The target was IsdI, a heme-degrading monooxygenase from Exiguobacterium. Its binding site combined a hydrophobic pocket, formed by strands and helices, with an adjoining strand and several polar loops.

Target sequence: MWIVMNKLDVEKGKVEAVKSRFETTKGIESMDGFIRMQVLTDTSDETKDQVVIMTTWRDAASFENWRDSGAYKHAHKKRDDGTSDVKPIVLGNTVSQYEVAIEHGASTNHV

The starting design was a helical minibinder of 82 residues: SEEEKKRLEIELVNAIMDLMDEVENRDPEGYEELLKIFQYFMIAGPFGGKKLDELEGILDNIPVDEKLYQRARRLVDEVLAA

This is the structural model for those sequences.
């Protein structure tokens, strides 16, 4: 079992902007070997919030098949340059991946 | 550098969020395509060349303000070059 975590630093007070964009899934839920997605939040720090997107997969190959999937167009299109000043919501990220070495489940077999 | 590429990718995901806000009520299919690219980065970062190619195609076909388009287009080019 393989876990991928992307830890996002988010501007203080902006967790809902990130969470709302995960209310629906867009195809990952149908991928072979996908097990679950959990969106985790931490608002305890005074200066920024954190969101963790955690996905669980049967194995690393299943995750890599999803990551490498998709269609693309080949053409680059040139346009005039433009700039805008927009306050960022996502401030940074760190991706980590883990093999699940040991798992314990809750005991529910009592009468 | 990897640090510069990561910085550019953070700028790009924020630009995608702004594009999503712009098209949400104007182009629901464009919104769904952007959301898919957004979620890809948020699950697995980095974007990677295949997803950046998909994003370029989306950008050419959505009804967004020119400044938002040019910002996102520049960031795609810079991430690919980094």
């Amino acid at each position: 079992m393989w876990i991928v975590m992307n830890k996002l630093d988010v501007e203080k007070g902006k967790v809902e902007a990130v969470k709302s964009r995960f209310e629906t899934t867009k195809g990952i839920e149908s991928m072979d070997g996908f097990i679950r997605m959990q969106v985790l939040t931490d608002t305890s720090d005074e200066t920024k919030d954190q969101v963790v997107i955690m996905t669980t997969w049967r194995d690393a190959a299943s995750f890599e098949n999803w990551r490498d999937s998709g269609a693309y167009k080949h053409a680059h299109k040139k346009r005039d340059d433009g700039t805008s000043d927009v306050k960022p919501i996502v401030l940074g990220n760190t991706v980590s991946q883990y093999e699940v070495a040991i798992e314990h489940g809750a005991s529910t077999n009592h009468v | 550098s990897e640090e510069e590429k990561k910085r550019l990718e953070i700028e790009l995901v924020n630009a995608i969020m702004d594009l999503m806000d712009e098209v949400e009520n104007r182009d629901p299919e464009g919104y769904e395509e952007l959301l898919k690219i957004f979620q890809y980065f948020m699950i697995a970062g980095p974007f990677g060349g295949k997803k950046l190619d998909e994003l370029e195609g989306i950008l050419d076909n959505i009804p967004v303000d020119e400044k938002l388009y040019q910002r996102a287009r520049r960031l795609v080019d810079e991430v690919l070059a980094a």

None of these binders was made or assayed, so every structure and binding effect is a prediction.

At the start, binder helix 1 lay along the target from Pro88 to Asn93, while helix 2 reached into the pocket around the target's Phe22 and Trp66. Helices 3 and 4 faced the long target loop containing Tyr72 and Asp80. Each trial edited the working design, meaning the best binder so far, and was compared with it.

Trial 1 made I10V, L35Y and D53I. Binder Ile10 had rested on target residues Val90 to Asn93, Leu35 on the target's Arg21 and Lys26, and Asp53 on its Tyr72 and Lys73. According to the model, these edits likely diminished binding. The shorter valine no longer reached target Asn93 and the new isoleucine found no lasting partner, losses that may have outweighed the tyrosine's hydrogen bond to the backbone of target Arg21.

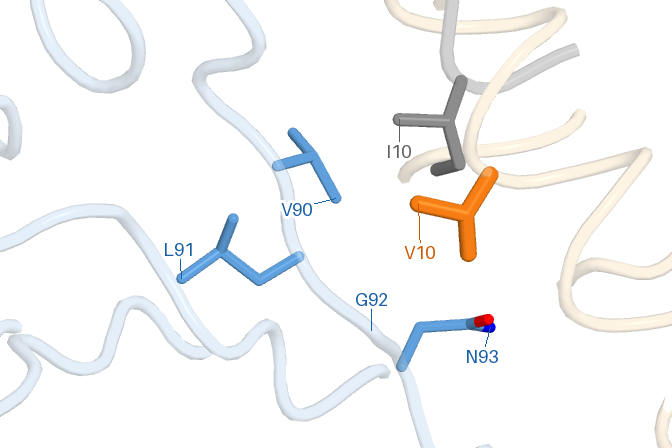
I10V is shown beside target Val90 to Asn93, with the old side chain gray, the new one orange and target residues blue. These views use one predicted model apiece and draw its polar contacts as dashes; the text follows the consensus of the predictions, so the two can differ.

Trial 2 made K36G, Y69V and Q70N, replacing side chains that had met the target's Lys26, Arg79, and Asp80 with Gly82, respectively. The model expected binding to roughly hold, and the starting design stayed. Glycine only grazed target Lys26, valine lost the tyrosine's hydrogen bond, and asparagine shifted to target Arg79 and Asp81. The original contacts therefore seemed dispensable.

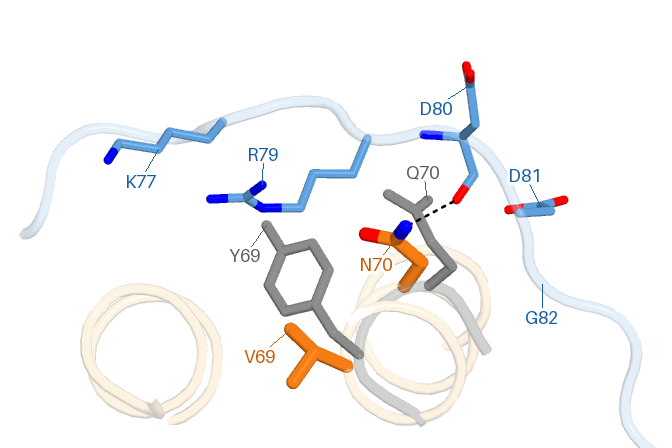
Q70N and Y69V are shown near target Arg79, Asp80, Asp81 and Gly82.

Trial 3 combined K6Q, E32D, Q70N and R71T. Binder Lys6 had hydrogen-bonded to the backbone of target Asn93, and Glu32 had paired with target Lys26. Binder Gln70 had touched the target's Asp80 and Gly82, and Arg71 its Val86. With these edits, predicted binding went up, and all four entered the working design.

Glutamine bonded to both the backbone and side chain of target Asn93, aspartate kept the salt bridge, asparagine stayed against target Asp80, and threonine bonded to the backbone of target Ser84. Binder Ala15 and Asp18 also gained contact with target Val86 and Lys87. Removing the bulky arginine may have let that loop settle against helix 1, although no edit was tested alone.

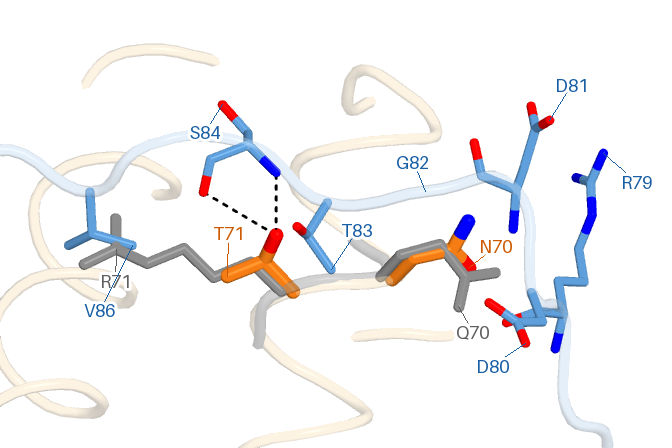
Q70N and R71T are shown along the target loop from Arg79 to Ser84, with Val86.

Trial 4 made A15G, M42R and D53A. Binder Ala15 had touched target Val86 and Asp53 target Lys73, while Met42 had nestled among the target's Leu8, Val18, Phe22 and Val90. The prediction was for a much worse binder. Arginine lost target Val18 and Val90, glycine hardly reached its neighbor, and alanine lay against target Tyr72 and Lys73. A likely cost was placing a charge among hydrophobic groups, which cannot replace the water it sheds.

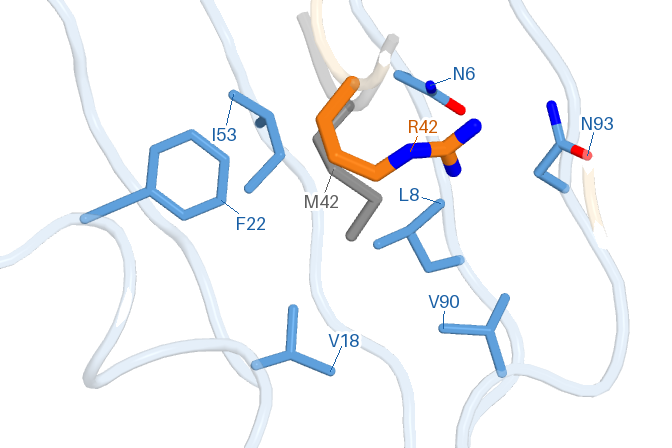
M42R is shown among target Leu8, Val18, Phe22 and Val90.

Trial 5 made I10M, M17Q and M42I. Binder Ile10 had lain along the target strand, Met17 against target Arg21 and Ile89, and Met42 in the pocket. The target was predicted to find this a far looser partner. The new methionine and isoleucine both lost target Val90, and glutamine made only faint contacts. Hydrophobic character without the original shape may not have sufficed, though the polar glutamine could also have contributed.

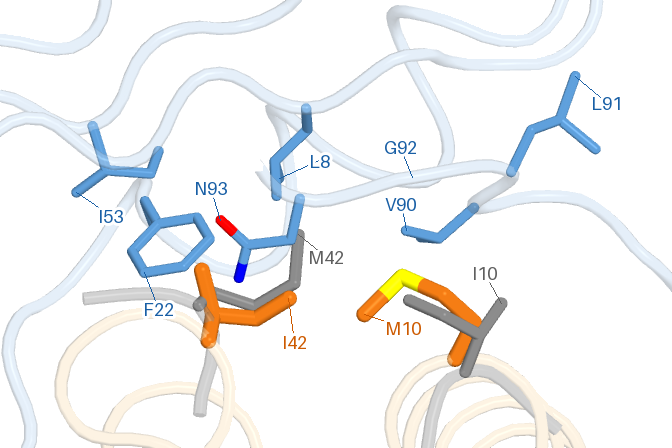
M42I and I10M are shown with target Leu8, Phe22 and Val90 to Asn93.

Trial 6 made E11Y, D21F and Y69Q. Binder Asp21 had formed salt bridges with target Arg21 and Lys87, whereas Glu11 and Tyr69 had merely brushed target Val86 and Lys77. These edits left modelled binding about where it was and were not kept. The salt bridges vanished, while the new tyrosine leaned on target Val86, perhaps compensating.

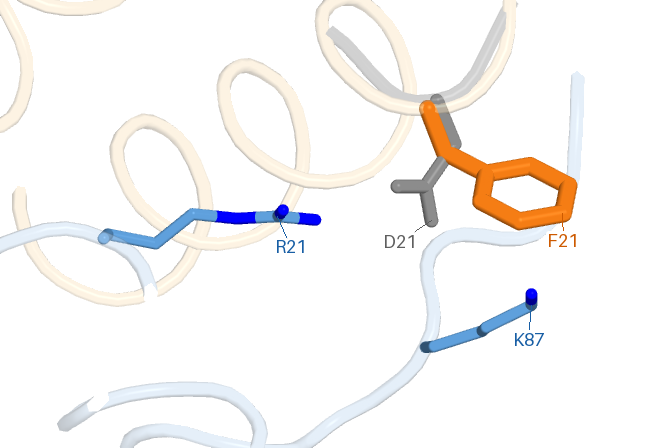
D21F is shown with target Arg21 and Lys87.

Trial 7 made I10Q, V13F and I43W. Binder Ile10 and Val13 had shared target Val90, and Ile43 had sat among the target's Phe22, Met37, Ile53, Thr55 and Trp66. By the model's account, the edits likely diminished binding sharply. Tryptophan additionally reached target Ile28 and Met54, and phenylalanine stayed on target Val90, but glutamine retained only target Gly92. The backbone bond from binder Phe41 to target Asn6 also disappeared. Crowding in the pocket, a weaker hold on the strand, or both could explain the drop.

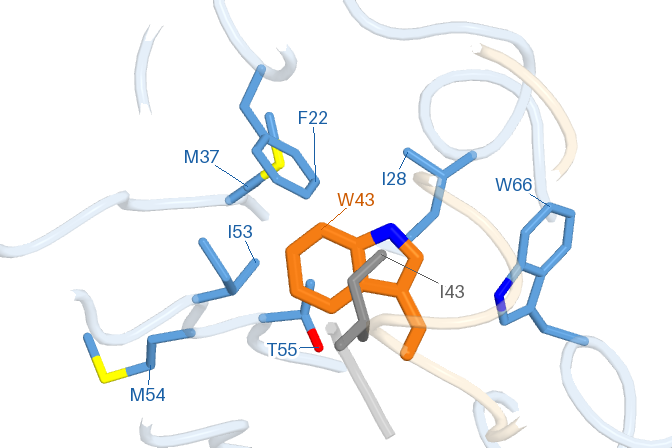
I43W is shown among target Phe22, Ile28, Met37, Ile53 and Trp66.

Trial 8 made L35W, F38D and E66R. Binder Leu35 had touched target Arg21 and Lys26, Phe38 had covered target Arg21 and Phe22, and binder Glu66 had no regular partner. The model expected binding to fall steeply. Tryptophan spread over target Thr24 to Lys26 and arginine stayed free, while aspartate scarcely met target Arg21 despite their opposite charges. Losing aromatic cover beside the pocket plausibly hurt, as might the tryptophan's bulk.

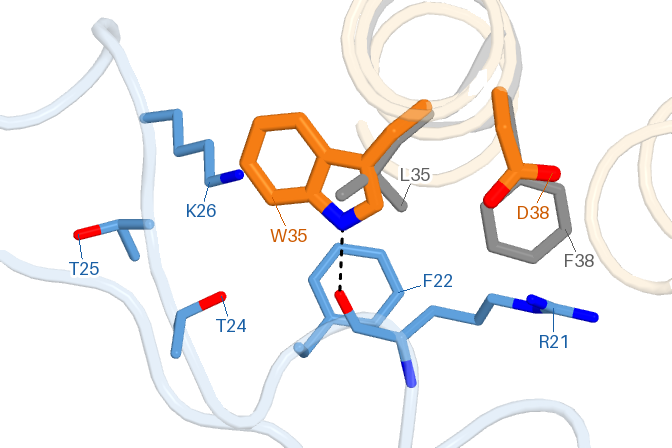
L35W and F38D are shown with target Arg21, Phe22 and Thr24 to Lys26.

Trial 9 made F38Y, E56Y, D60E and T71S. Binder Phe38 had covered target Arg21 and Phe22, Thr71 had bonded to target Ser84, and the two acidic residues had skimmed the long loop. Predicted binding stayed about level, so the working design stood. Binder Tyr38 kept the ring contacts and bonded to the backbone of target Val18, and Tyr56 met target His76. Glutamate found no partner and serine lost the threonine's bond, so gains and losses may have cancelled.

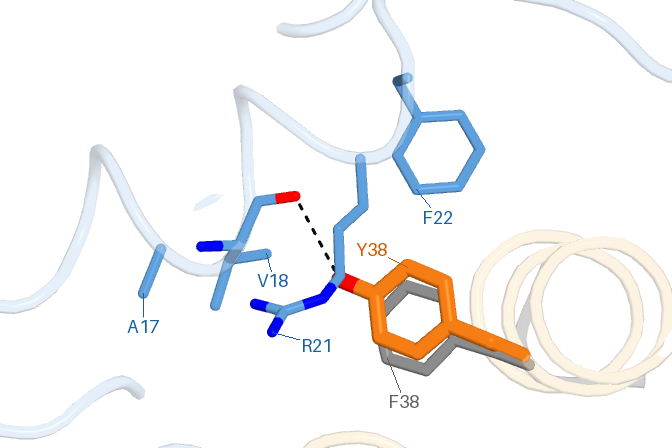
F38Y is shown with target Ala17, Val18, Arg21 and Phe22.

Trial 10 made M20Q, F38Y and K67N. Binder Met20 had leaned on the target's Arg21, Phe38 on its Arg21 and Phe22, and Lys67 on its Ser84. The model marked this as probably a better binder, and all three edits were carried forward. Glutamine hydrogen-bonded to target Arg21, tyrosine again bonded to the backbone of target Val18, and asparagine only grazed the loop. Polar partners around this target helix plausibly helped, although trial 9 had shown that F38Y did not guarantee a gain.

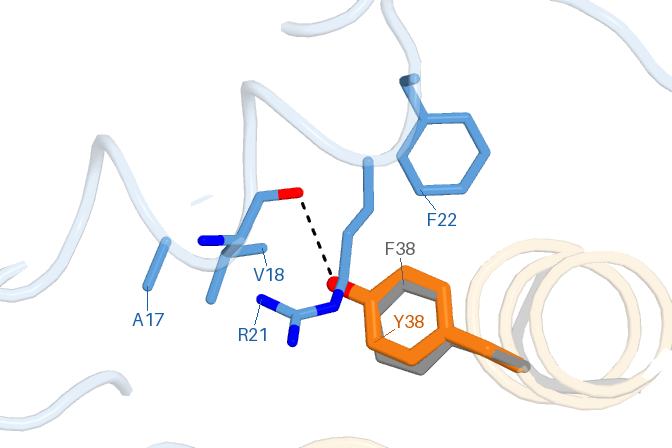
F38Y is shown beside the target helix bearing Ala17, Val18, Arg21 and Phe22.

Trial 11 made Y38F, L68Y, Y69A and R73Y. Binder Tyr38 and Arg73 had bonded to target Val18 and His76, while binder Leu68 and Tyr69 had little or no contact. The target was predicted to find this an essentially unchanged partner, and it was set aside. Both bonds went, but phenylalanine kept the ring contacts, binder Tyr73 met target Arg79, and binder Asp77 picked up target His76. This suggested that the ring at binder position 38 mattered more than its hydroxyl.

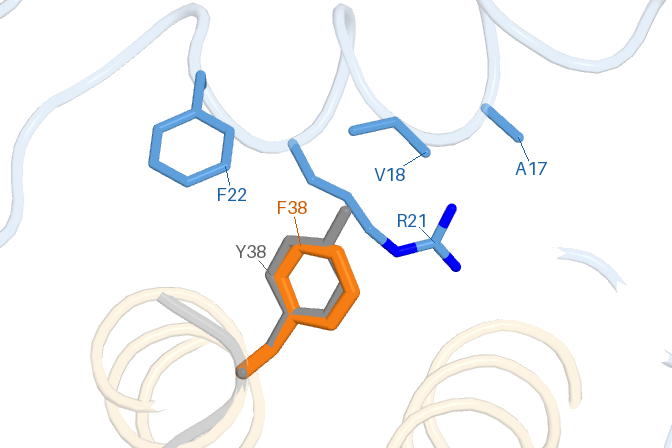
Y38F is shown with target Val18, Arg21 and Phe22.

Trial 12 made Y38I, F41P and D53T. Binder Tyr38 had engaged target Val18, Arg21 and Phe22, Phe41 had met target Asn6 and Asn93, and Asp53 had brushed the target's long loop. The edits shifted predicted binding very unfavorably. Threonine bonded to target Tyr72 and His74, but isoleucine only skimmed target Arg21, and proline kept just the backbone bond to target Asn6. Removing two rings probably hurt, and proline may also have strained helix 2.

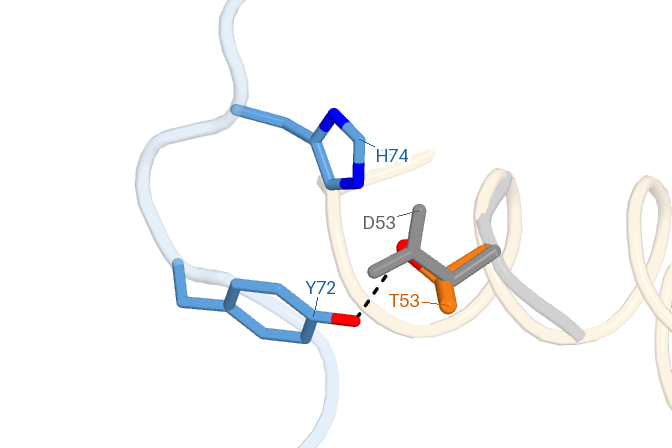
D53T is shown with target Tyr72 and His74, the old binder overlaid on the new pose.

Trial 13 made Q6L, I10K, L35Y and D53L. Binder Gln6 and Ile10 had held the target strand around Asn93, Leu35 had touched target Arg21 and Lys26, and Asp53 had lain near target Tyr72. The model indicated that binding was likely much diminished. Binder Leu6 lost the hydrogen bonds, Lys10 reached only target Val90 and Leu91, and Leu53 met target Tyr72. Tyrosine gained backbone bonds, yet binder Ile43 lost target Phe22 and Ile53. Gains at the rim apparently could not repay losses at the strand and pocket.

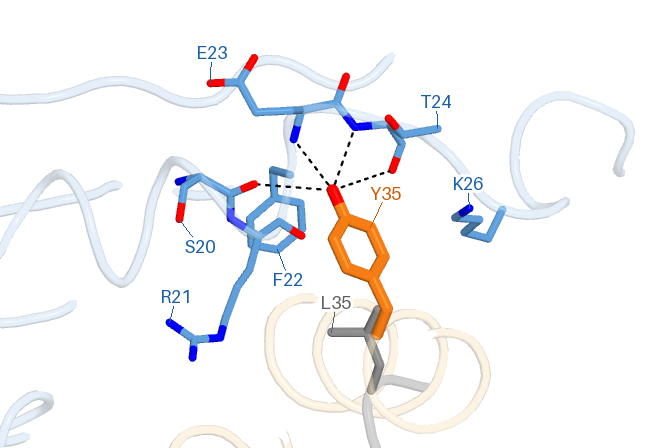
L35Y is shown with target Arg21, Glu23, Thr24 and Lys26.

Trial 14 made Q6H, I10H, N14W and D18W. Binder Gln6 and Ile10 had held the strand, while binder Asn14 had bonded to the target backbone at Ile89 and Val90, and binder Asp18 at Lys87. The model expected binding to fall greatly. Binder His6 and Trp18 lost steady contact, His10 met only target Gly92 and Asn93, and Trp14 traded the original bonds for one to target Lys87. Large rings probably suited this stretch of backbone less well than the smaller side chains had.

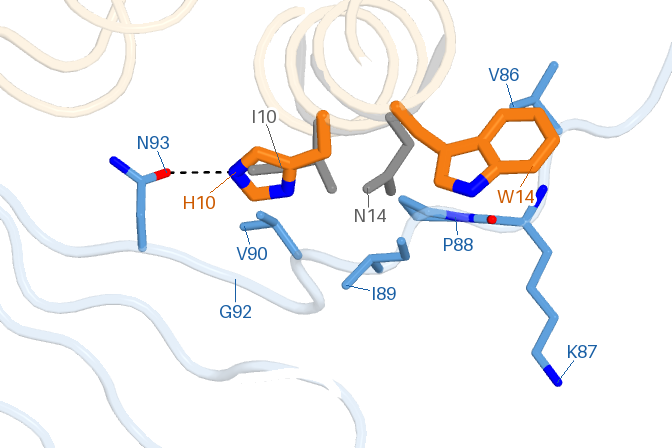
N14W and I10H are shown along target Val86 to Val90, Gly92 and Asn93.

Trial 15 made V23I, D53Y and N67K. Binder Val23 had no consistent partner, and binder Asp53 and Asn67 had only brushed the long loop. Computed binding stayed roughly put, and the edits were dropped. Isoleucine remained unengaged, tyrosine lay across target Tyr72 to His74, and lysine touched target Gly82 and Thr83. Extra contact here seemed to add little, perhaps because the loop was mobile.

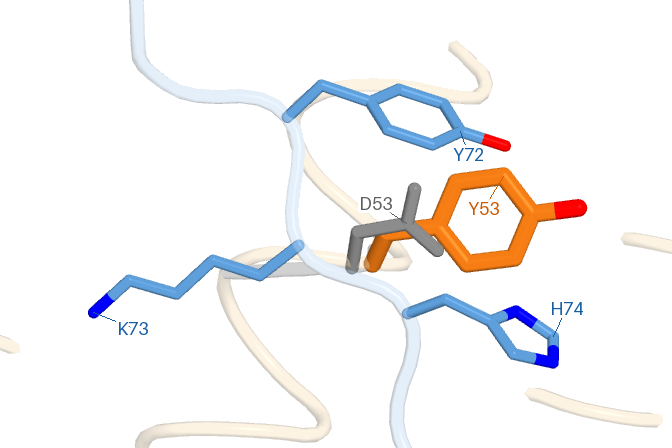
D53Y is shown with target Tyr72, Lys73 and His74.

Trial 16 made D32E, Y40R, K51H and E66D. Binder Asp32 had paired with target Lys26, and Tyr40 had rested on target Trp66 and Arg67. Binder Lys51 had grazed target Ser69, and Glu66 had sat near the like-charged target Asp80. This was predicted to be a worse binder. Glutamate kept its salt bridge, arginine and histidine bonded to the backbone of target Arg67, and aspartate paired with target Arg79. These contacts did not explain the decline, although binder Ala44 did lose target Trp66.

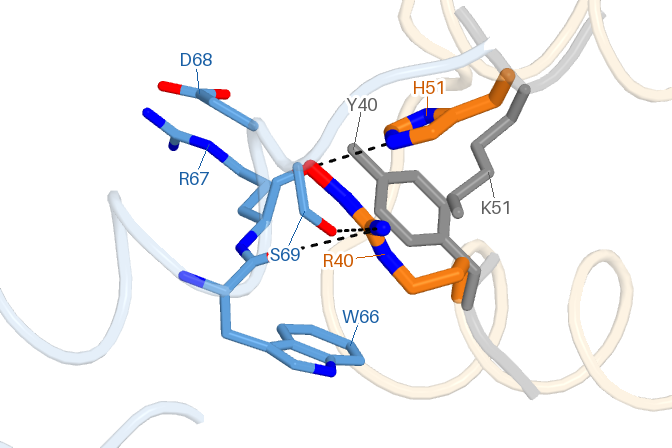
Y40R and K51H are shown with target Trp66 to Ser69.

Trial 17 made G57N, N67K and R73Y. Binder Gly57 and Asn67 had lightly touched the long loop, and Arg73 had bonded to target His76. The target was expected to find this much the same partner, so the working design stayed. Asparagine found no partner, lysine met target Thr83, and tyrosine lay against target Lys77. As in trial 11, the arginine's bond appeared replaceable.

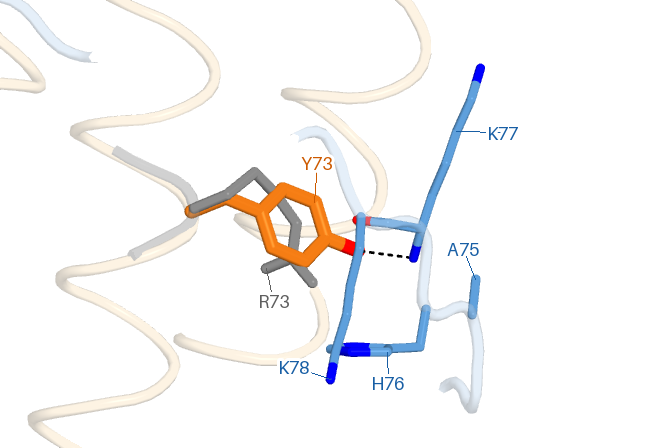
R73Y is shown with target Ala75 to Lys78.

The best design came from trial 10 and carried K6Q, M20Q, E32D, F38Y, K67N, Q70N and R71T. It was predicted to be a far better binder than the starting design, with a confidently modelled interface.

Final sequence: SEEEKQRLEIELVNAIMDLQDEVENRDPEGYDELLKIYQYFMIAGPFGGKKLDELEGILDNIPVDENLYNTARRLVDEVLAA

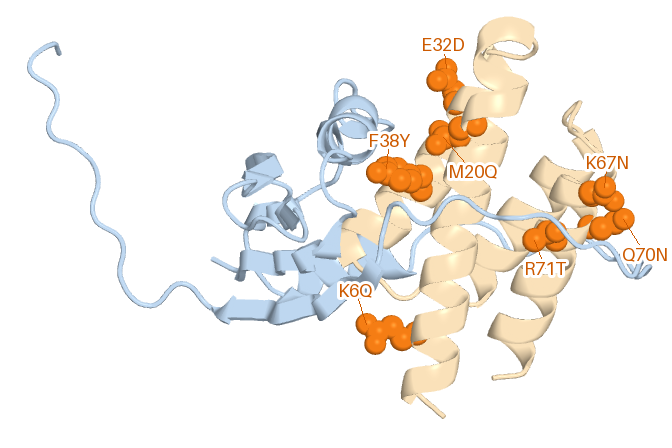
The final complex is shown with the target pale blue, the binder pale orange and side chains that differ from the start as orange spheres.

Because edits came in groups, the lessons for single positions remained inferences. In the pocket, the predictions favored hydrophobic side chains shaped like the binder's Met42 and Ile43, flanked by aromatic rings at positions 38, 40 and 41. Along the target strand and adjoining loop, they favored the binder's hydrophobic Ile10, Val13 and Met17, with its Gln6, Asn14 and Asp18 supplying hydrogen bonds to the target backbone. The favored combinations also put glutamine at binder position 20 beside target Arg21, an acid at 32 beside target Lys26, and threonine at 71.

The predictions disfavored combinations that put charge or extra bulk in the pocket, replaced binder Ile10, enlarged binder Leu35 or removed the flanking rings. They were largely indifferent to added contacts between helices 3 and 4 and the long target loop.